The target was the Bacterial Pleckstrin homology domain-containing protein from Bombilactobacillus bombi.

Target sequence: MNNRIEVNDKRLTIVPIGLDKLWSFKSKLSIPLDHVVGATIDAGIWKDQKGIRNPGLGLPNKLAGTFISQGERTFWNAIIKDDPIVIQLRNEEFVRIVVSMPRSQARQIVDRINSSI

Starting nanobody, numbered sequentially along the chain: QVQLVESGGGMVQPGGSLRLSCAASGFSFRLYAMAWVRRAPGKGPEWVSTIRAFDGKTYYADSVKGRFTISRDNAKNTLYLQMNSLKPEDTALYYCARADPGSPDSGSLNFDYWGQGTQVTVSS

In silico complex, binder last:
């Protein structure tokens, strides 16, 4: 697990774990819940054009950090073997956050986020 | 609870057009990828098209690419399929389906709820 995701009454917090703090250039992201449009598991996101790293790590099976495509900033911290959770945002620097977790955990987190918004 | 109700089917000549609609209720429509699946007489289900949640990215089976257009209206909880240049092989019962959010990409999406379908018949 390369992410810890926490949801309280007001905020969604995403904490990259271990070396991923280094590769993503973020120790955590904290987003007001009223800026969260929704969350879903979407393996098709890997087929999207990721754009330019600024900054981050880009390998065929791992993305970490900030990626810019068509003027939109996406925060990635995902490995291809896990399920990618896509969190859609509004009124934020990032238009979406893509983080991966094993299937059983990913479904729980998505349900928790969506029930809190 | 979850309901998907298709409409807009009918008989049409080859080269004609139809627009299918699917009214969704009982769930947060905007959070789900939605799909059209068809079943021709004597055949199993065939995936036709998917539209993704949030950004609305679309995917199509090769057999319909360029002729069919999937779209959604999240304010009306409605999924659409515009079918142009219809061919006899498009004759099928067309189902609206909800994709499981935990599914893989568009080509292998799991569908957890289906409508009863609307019949499209293309013949002269």
């Amino acid at each position: 697990m390369n992410n810890r995701i926490e949801v309280n009454d007001k905020r969604l917090t995403i904490v990259p774990i271990g070396l991923d703090k280094l590769w993503s250039f973020k120790s955590k992201l904290s987003i007001p819940l009223d800026h969260v449009v929704g969350a879903t598991i979407d393996a098709g996101i890997w087929k999207d054009q990721k754009g330019i790293r600024n900054p981050g790590l880009g390998l065929p099976n791992k993305l970490a950090g900030t990626f810019i495509s068509q003027g939109e900033r996406t925060f990635w911290n995902a490995i291809i073997k896990d399920d990618p959770i896509v969190i859609q945002l509004r009124n934020e620097e990032f238009v979406r956050i893509v983080v991966s977790m094993p299937r059983s955990q990913a479904r729980q987190i998505v349900d928790r986020i969506n029930s809190s918004i | 609870q979850v309901q998907l109700v298709e409409s807009g089917g009918g008989m049409v000549q080859p080269g004609g057009s139809l627009r299918l609609s699917c009214a969704a209720s009982g769930f947060s429509f905007r959070l789900y990828a939605m799909a059209w699946v068809r079943r021709a007489p004597g055949k199993g289900p065939e995936w036709v098209s998917t539209i993704r949640a949030f950004d609305g990215k679309t995917y199509y089976a090769d057999s319909v690419k360029g002729r069919f257009t999937i779209s959604r209206d999240n304010a009306k909880n409605t999924l659409y399929l515009q079918m142009n240049s219809l061919k006899p092989e498009d004759t099928a019962l067309y189902y609206c389906a909800r994709a499981d959010p935990g599914s893989p990409d568009s080509g292998s999406l799991n569908f957890d709820y289906w409508g009863q379908g609307t019949q499209v018949t293309v013949s002269s």

All structures and binding changes described here were predicted by computation, not observed in an experiment.

The first mutant changed binder Arg52 to Leu and Gly102 to Gln. Arg52, in CDR2, had formed salt bridges with target Asp42 and Asp48, while Gly102, in CDR3, grazed target Arg103. The predicted grip loosened, so the starting design stayed. No reliable pose emerged. Losing a positive charge beside two carboxylates was a plausible cost, but neither substitution was tested alone.

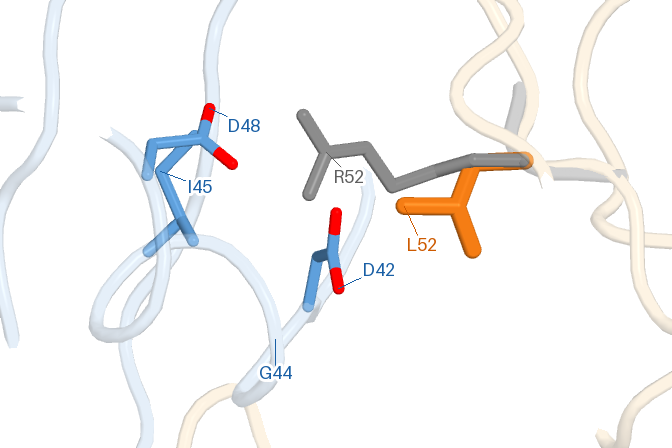
Arg52 to Leu on the earlier pose, near target Asp42 and Asp48, with the old side chain gray, the new one orange and target residues blue. The close-ups each come from a single predicted structure, whose polar contacts are dashed; the description keeps to bonds found in a majority of the models.

The next substitution was Phe54 to Trp, in CDR2, where the ring had rested on target strand residues Gly38, Ala39, Thr40 and Gln88. Predicted binding was weaker. The mutant could not be placed with confidence; perhaps the larger indole fitted this surface poorly.

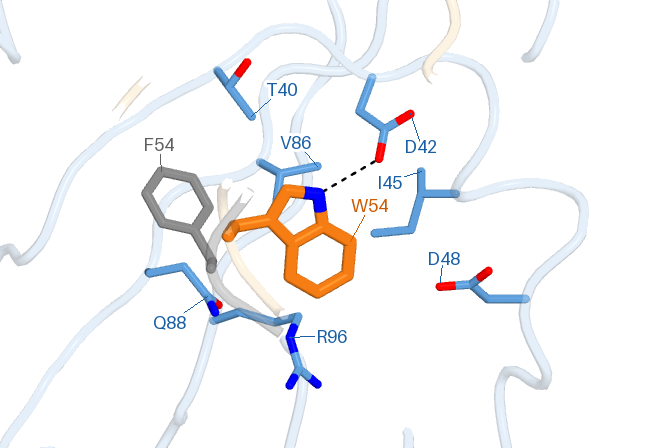
Phe54 to Trp, near target Thr40, Val86 and Gln88.

Pro104 to Tyr replaced a CDR3 residue that only brushed target Ala43. This mutant was predicted to associate far more readily and became the best design so far. The tyrosine lay against target Asp42 and hydrogen-bonded to it, while binder Arg52 stopped packing there. A side chain offering both a broad surface and a hydrogen-bond donor probably suited that aspartate.

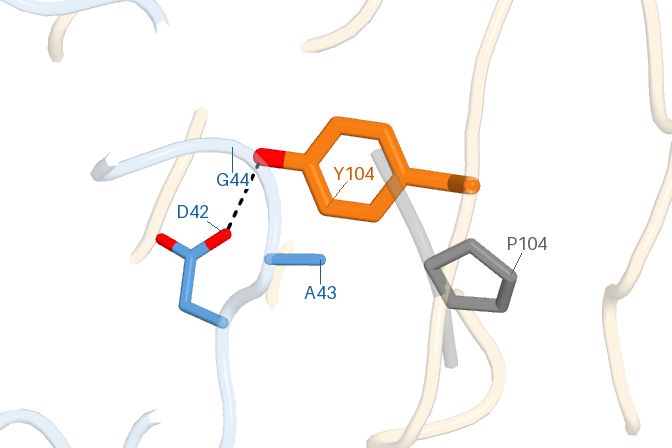
Pro104 to Tyr, with target Asp42, Ala43 and Gly44.

With Tyr104 carried forward, Phe54 to Thr removed the ring covering target Val37 through Thr40 and Gln88. With this change, the nanobody was expected to bind far worse. Its pose was uncertain, but a small, polar threonine presumably could not cover the same stretch of strand.

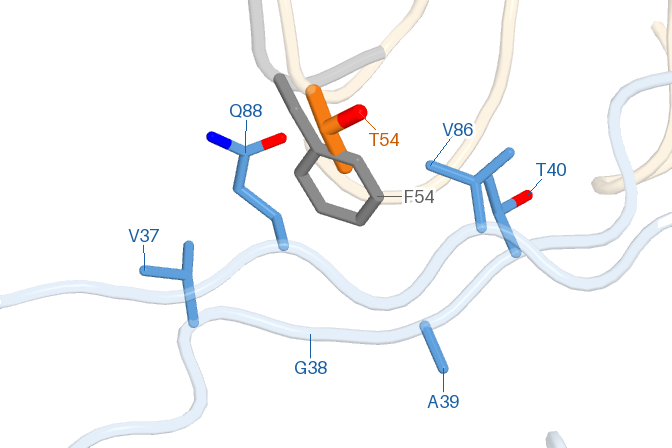
Phe54 to Thr on the earlier pose, with target Val37 through Thr40 and Gln88.

Tyr104 to Ile exchanged the residue bonded to target Asp42 for a branched hydrocarbon. The modelled grip slackened relative to the best design so far. Isoleucine leaned on target Ala43 instead, which apparently did not repay the lost hydrogen bond and packing.

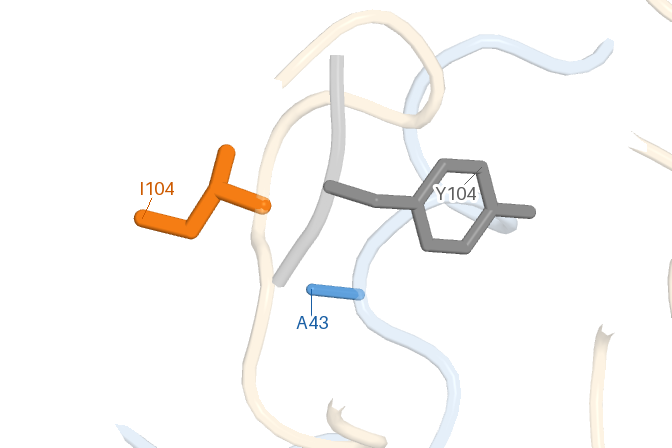
Tyr104 to Ile beside target Ala43, with the old binder laid onto the new pose.

Tyr104 to Arg put a positive charge in place of the same partner of target Asp42. Computed binding was far weaker. One might have expected a salt bridge, but there was no dependable structure to show one. Charge alone seemed unable to replace the tyrosine.

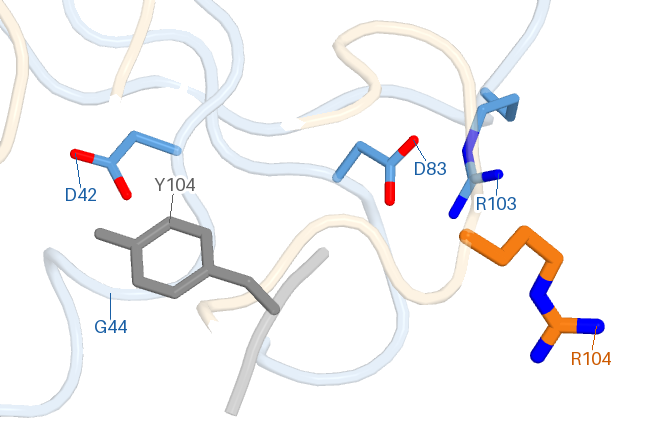
Tyr104 to Arg on the earlier pose, with target Asp42, Asp83 and Arg103.

Gly102 to Val added a side chain where the binder had only skimmed target Ile41, Ala43, Asp83 and Arg103. The mutant associated more readily in the prediction and became the best design so far. Val102 made a main-chain hydrogen bond to the backbone of target Ile41 and nestled against Asp42, although binder Asp100 came near the like-charged target Asp111. Valine may have stiffened the loop in a shape suited to backbone pairing.

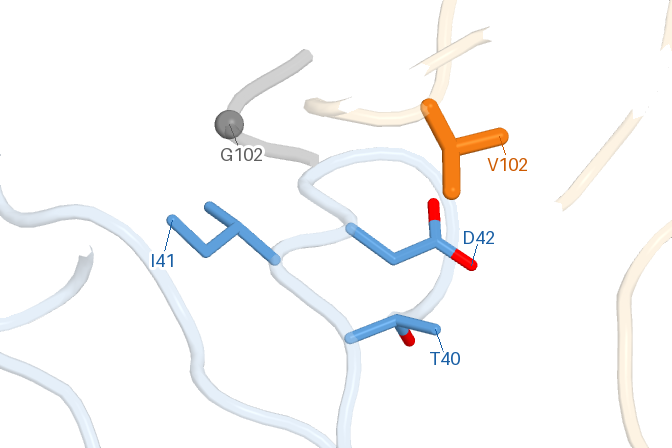
Gly102 to Val near target Thr40, Ile41 and Asp42, with the old binder laid onto the new pose.

Tyr104 to Ile was then tried with Val102 present, where the tyrosine touched target Gly44 as well as bonding to Asp42. So altered, the nanobody was predicted to bind far worse. No trustworthy pose resulted, and the likely cost was again the loss of the tyrosine's contacts.

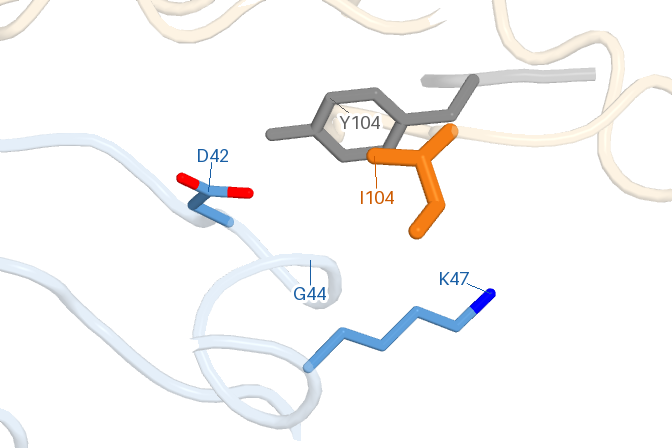
Tyr104 to Ile, with target Asp42, Gly44 and Lys47.

The next mutant combined Asp55 to Arg with Tyr104 to Phe. Binder Asp55, in CDR2, had sat near the negative charge of target Asp48, and Tyr104 had hydrogen-bonded to target Asp42. The predicted grip loosened greatly, and the geometry was unresolved. Losing the hydroxyl may have outweighed any relief of repulsion, though Arg55 could have done harm itself.

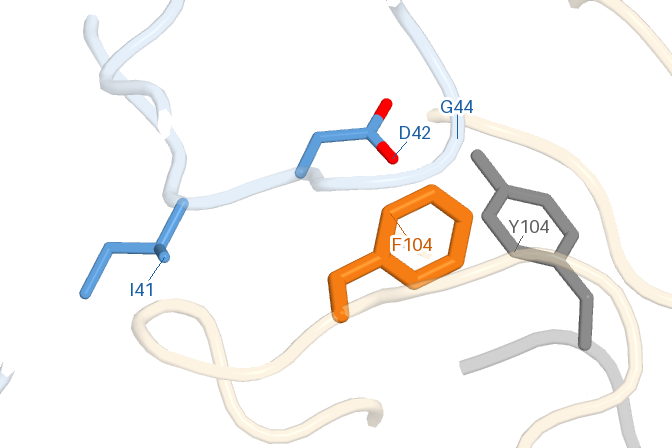
Tyr104 to Phe on the earlier pose, with target Ile41, Asp42 and Gly44.

Tyr59 to Gly removed a CDR2 side chain that made only glancing contact with target Asp48. Binding afterward was computed to be far weaker. Gly59 found no lasting partner, and binder Val102 gave up target Ile41 and Asp42 for Arg103, while the like-charge pairing of binder Asp100 disappeared. The old contact hardly explained so large a loss; the tyrosine may have supported the binder's own structure.

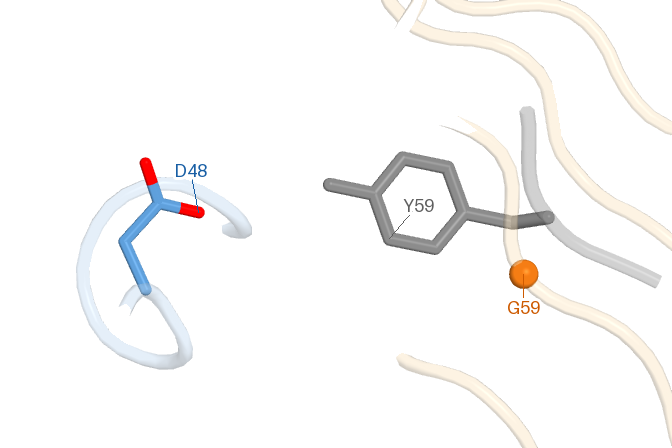
Tyr59 to Gly, beside target Asp48.

Tyr104 to Pro restored the starting residue at the position touching target Asp42 and Gly44. This mutant was predicted to associate far less readily than the best design so far. Its placement was doubtful, but proline has no hydrogen-bond donor, and Val102 apparently could not compensate.

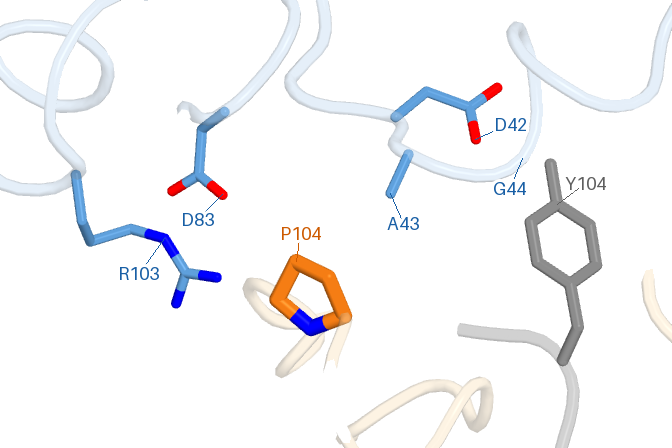
Tyr104 to Pro on the earlier pose, with target Asp42, Ala43 and Gly44.

Tyr104 to Arg was next paired with Ser106 to Tyr. Tyr104 had engaged target Asp42 and Gly44, whereas Ser106, also in CDR3, had no consistent partner. With both substitutions, the nanobody was expected to bind better, and it became the best design so far. The pose shifted: Tyr106 took over the hydrogen bond to target Asp42 and the packing against Asp42 and Gly44, while Arg104 lay along target Ala43, Trp46 and Ile80.

Elsewhere, binder Leu31 gained a backbone hydrogen bond to target Thr40, and binder Asp55 left target Asp48 for a salt bridge with Arg96. Binder Arg52 lost its bridge to target Asp42 and neared that same arginine. Since Arg104 alone had fared badly in an earlier background, the likely reading was that it became acceptable once another tyrosine served the aspartate.

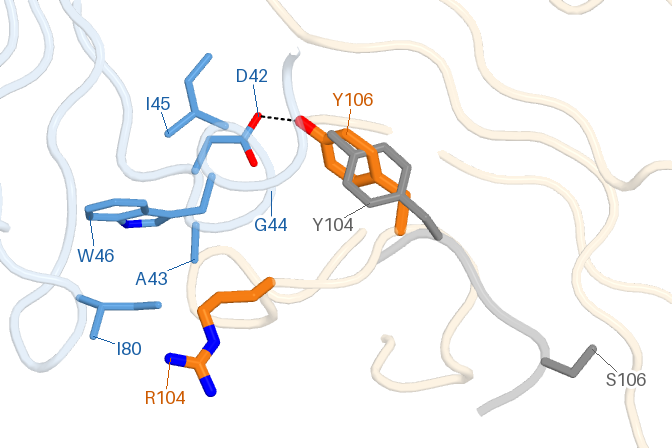
Tyr104 to Arg and Ser106 to Tyr near target Asp42, Trp46 and Ile80, with the old binder laid onto the new pose.

On that design, Phe54 to Met came with Tyr106 to Phe. Phe54 had covered target Gly38 through Thr40 and Gln88, and Tyr106 had held target Asp42 and Gly44. The computed grip loosened sharply, with no credible pose to inspect. Losing the flat ring at 54, the hydroxyl at 106, or both could have been responsible.

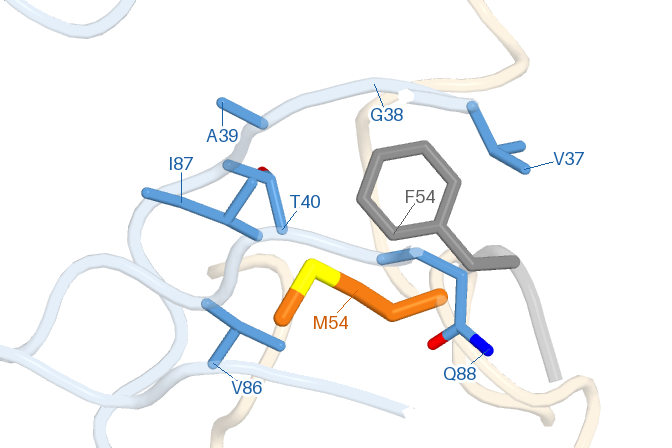
Phe54 to Met on the earlier pose, with target Val37 through Thr40 and Gln88.

Leu31 to Ile altered a CDR1 residue that rested against target Asn114 and bonded through its backbone to target Thr40. Predicted binding was weaker. That bond survived, but the Asn114 contact went, as did the hydrogen bond from binder Arg30 to target Val37. Binder Phe54 slid from target Gly38 toward Asp42 and Ile45. Branching closer to the backbone may have cost reach and unsettled the neighbours.

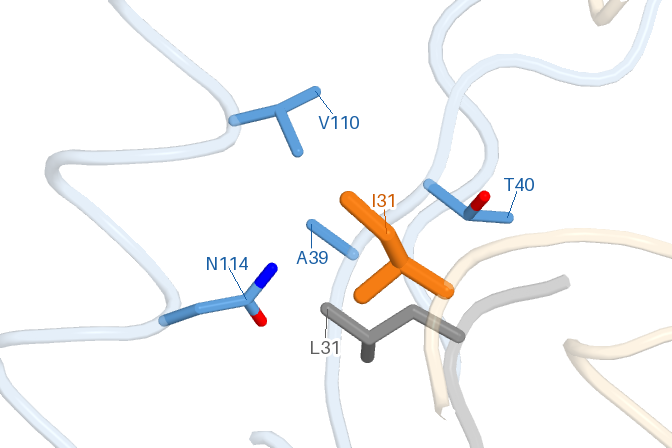
Leu31 to Ile, with target Thr40, Val110 and Asn114.

Leu31 to Thr placed a smaller, polar residue at the same contact with target Thr40 and Asn114. With it, the nanobody was predicted to bind worse than the best design so far. Again the backbone bond held, the Asn114 contact vanished and binder Phe54 slid. A new hydrogen bond from binder Tyr32 to target Arg107 apparently did not make up for leucine's reach.

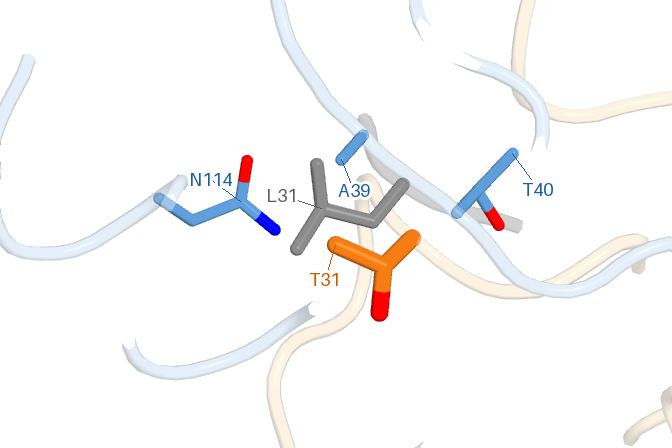
Leu31 to Thr, with target Ala39, Thr40 and Asn114.

The best design overall carried Gly102 to Val, Pro104 to Arg and Ser106 to Tyr. It was predicted to bind far better than the start, with a confidently modelled interface.

Final sequence: QVQLVESGGGMVQPGGSLRLSCAASGFSFRLYAMAWVRRAPGKGPEWVSTIRAFDGKTYYADSVKGRFTISRDNAKNTLYLQMNSLKPEDTALYYCARADPVSRDYGSLNFDYWGQGTQVTVSS

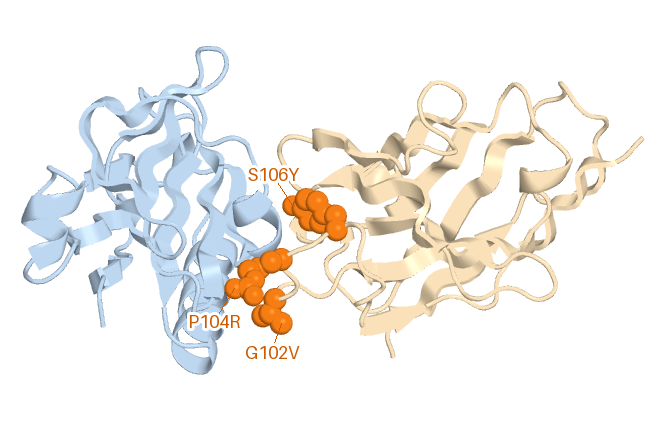
The whole final complex, with the target pale blue, the binder pale orange and side chains differing from the start as orange spheres.

Above all, the predictions favored a CDR3 tyrosine that lay against target Asp42 and hydrogen-bonded to it, from binder position 104 or 106. With tyrosine at 106, a long arginine at 104 could reach target Trp46 and Ile80. Valine was preferred to glycine at 102, and in the final model binder Pro101 and Ser103 paired with the backbone of target Ala43 and Gly44.

Outside CDR3, they favored phenylalanine at binder position 54 over the target's strands, leucine at 31 against target Asn114, and tyrosine at 59. Binder Tyr59 ended up hydrogen-bonded to target Asp48, alongside salt bridges from binder Arg52 and Lys57. The predictions argued against leaving target Asp42 without a tyrosine, enlarging or removing the binder's ring at 54, putting beta-branched residues at 31, or stripping the side chain from 59.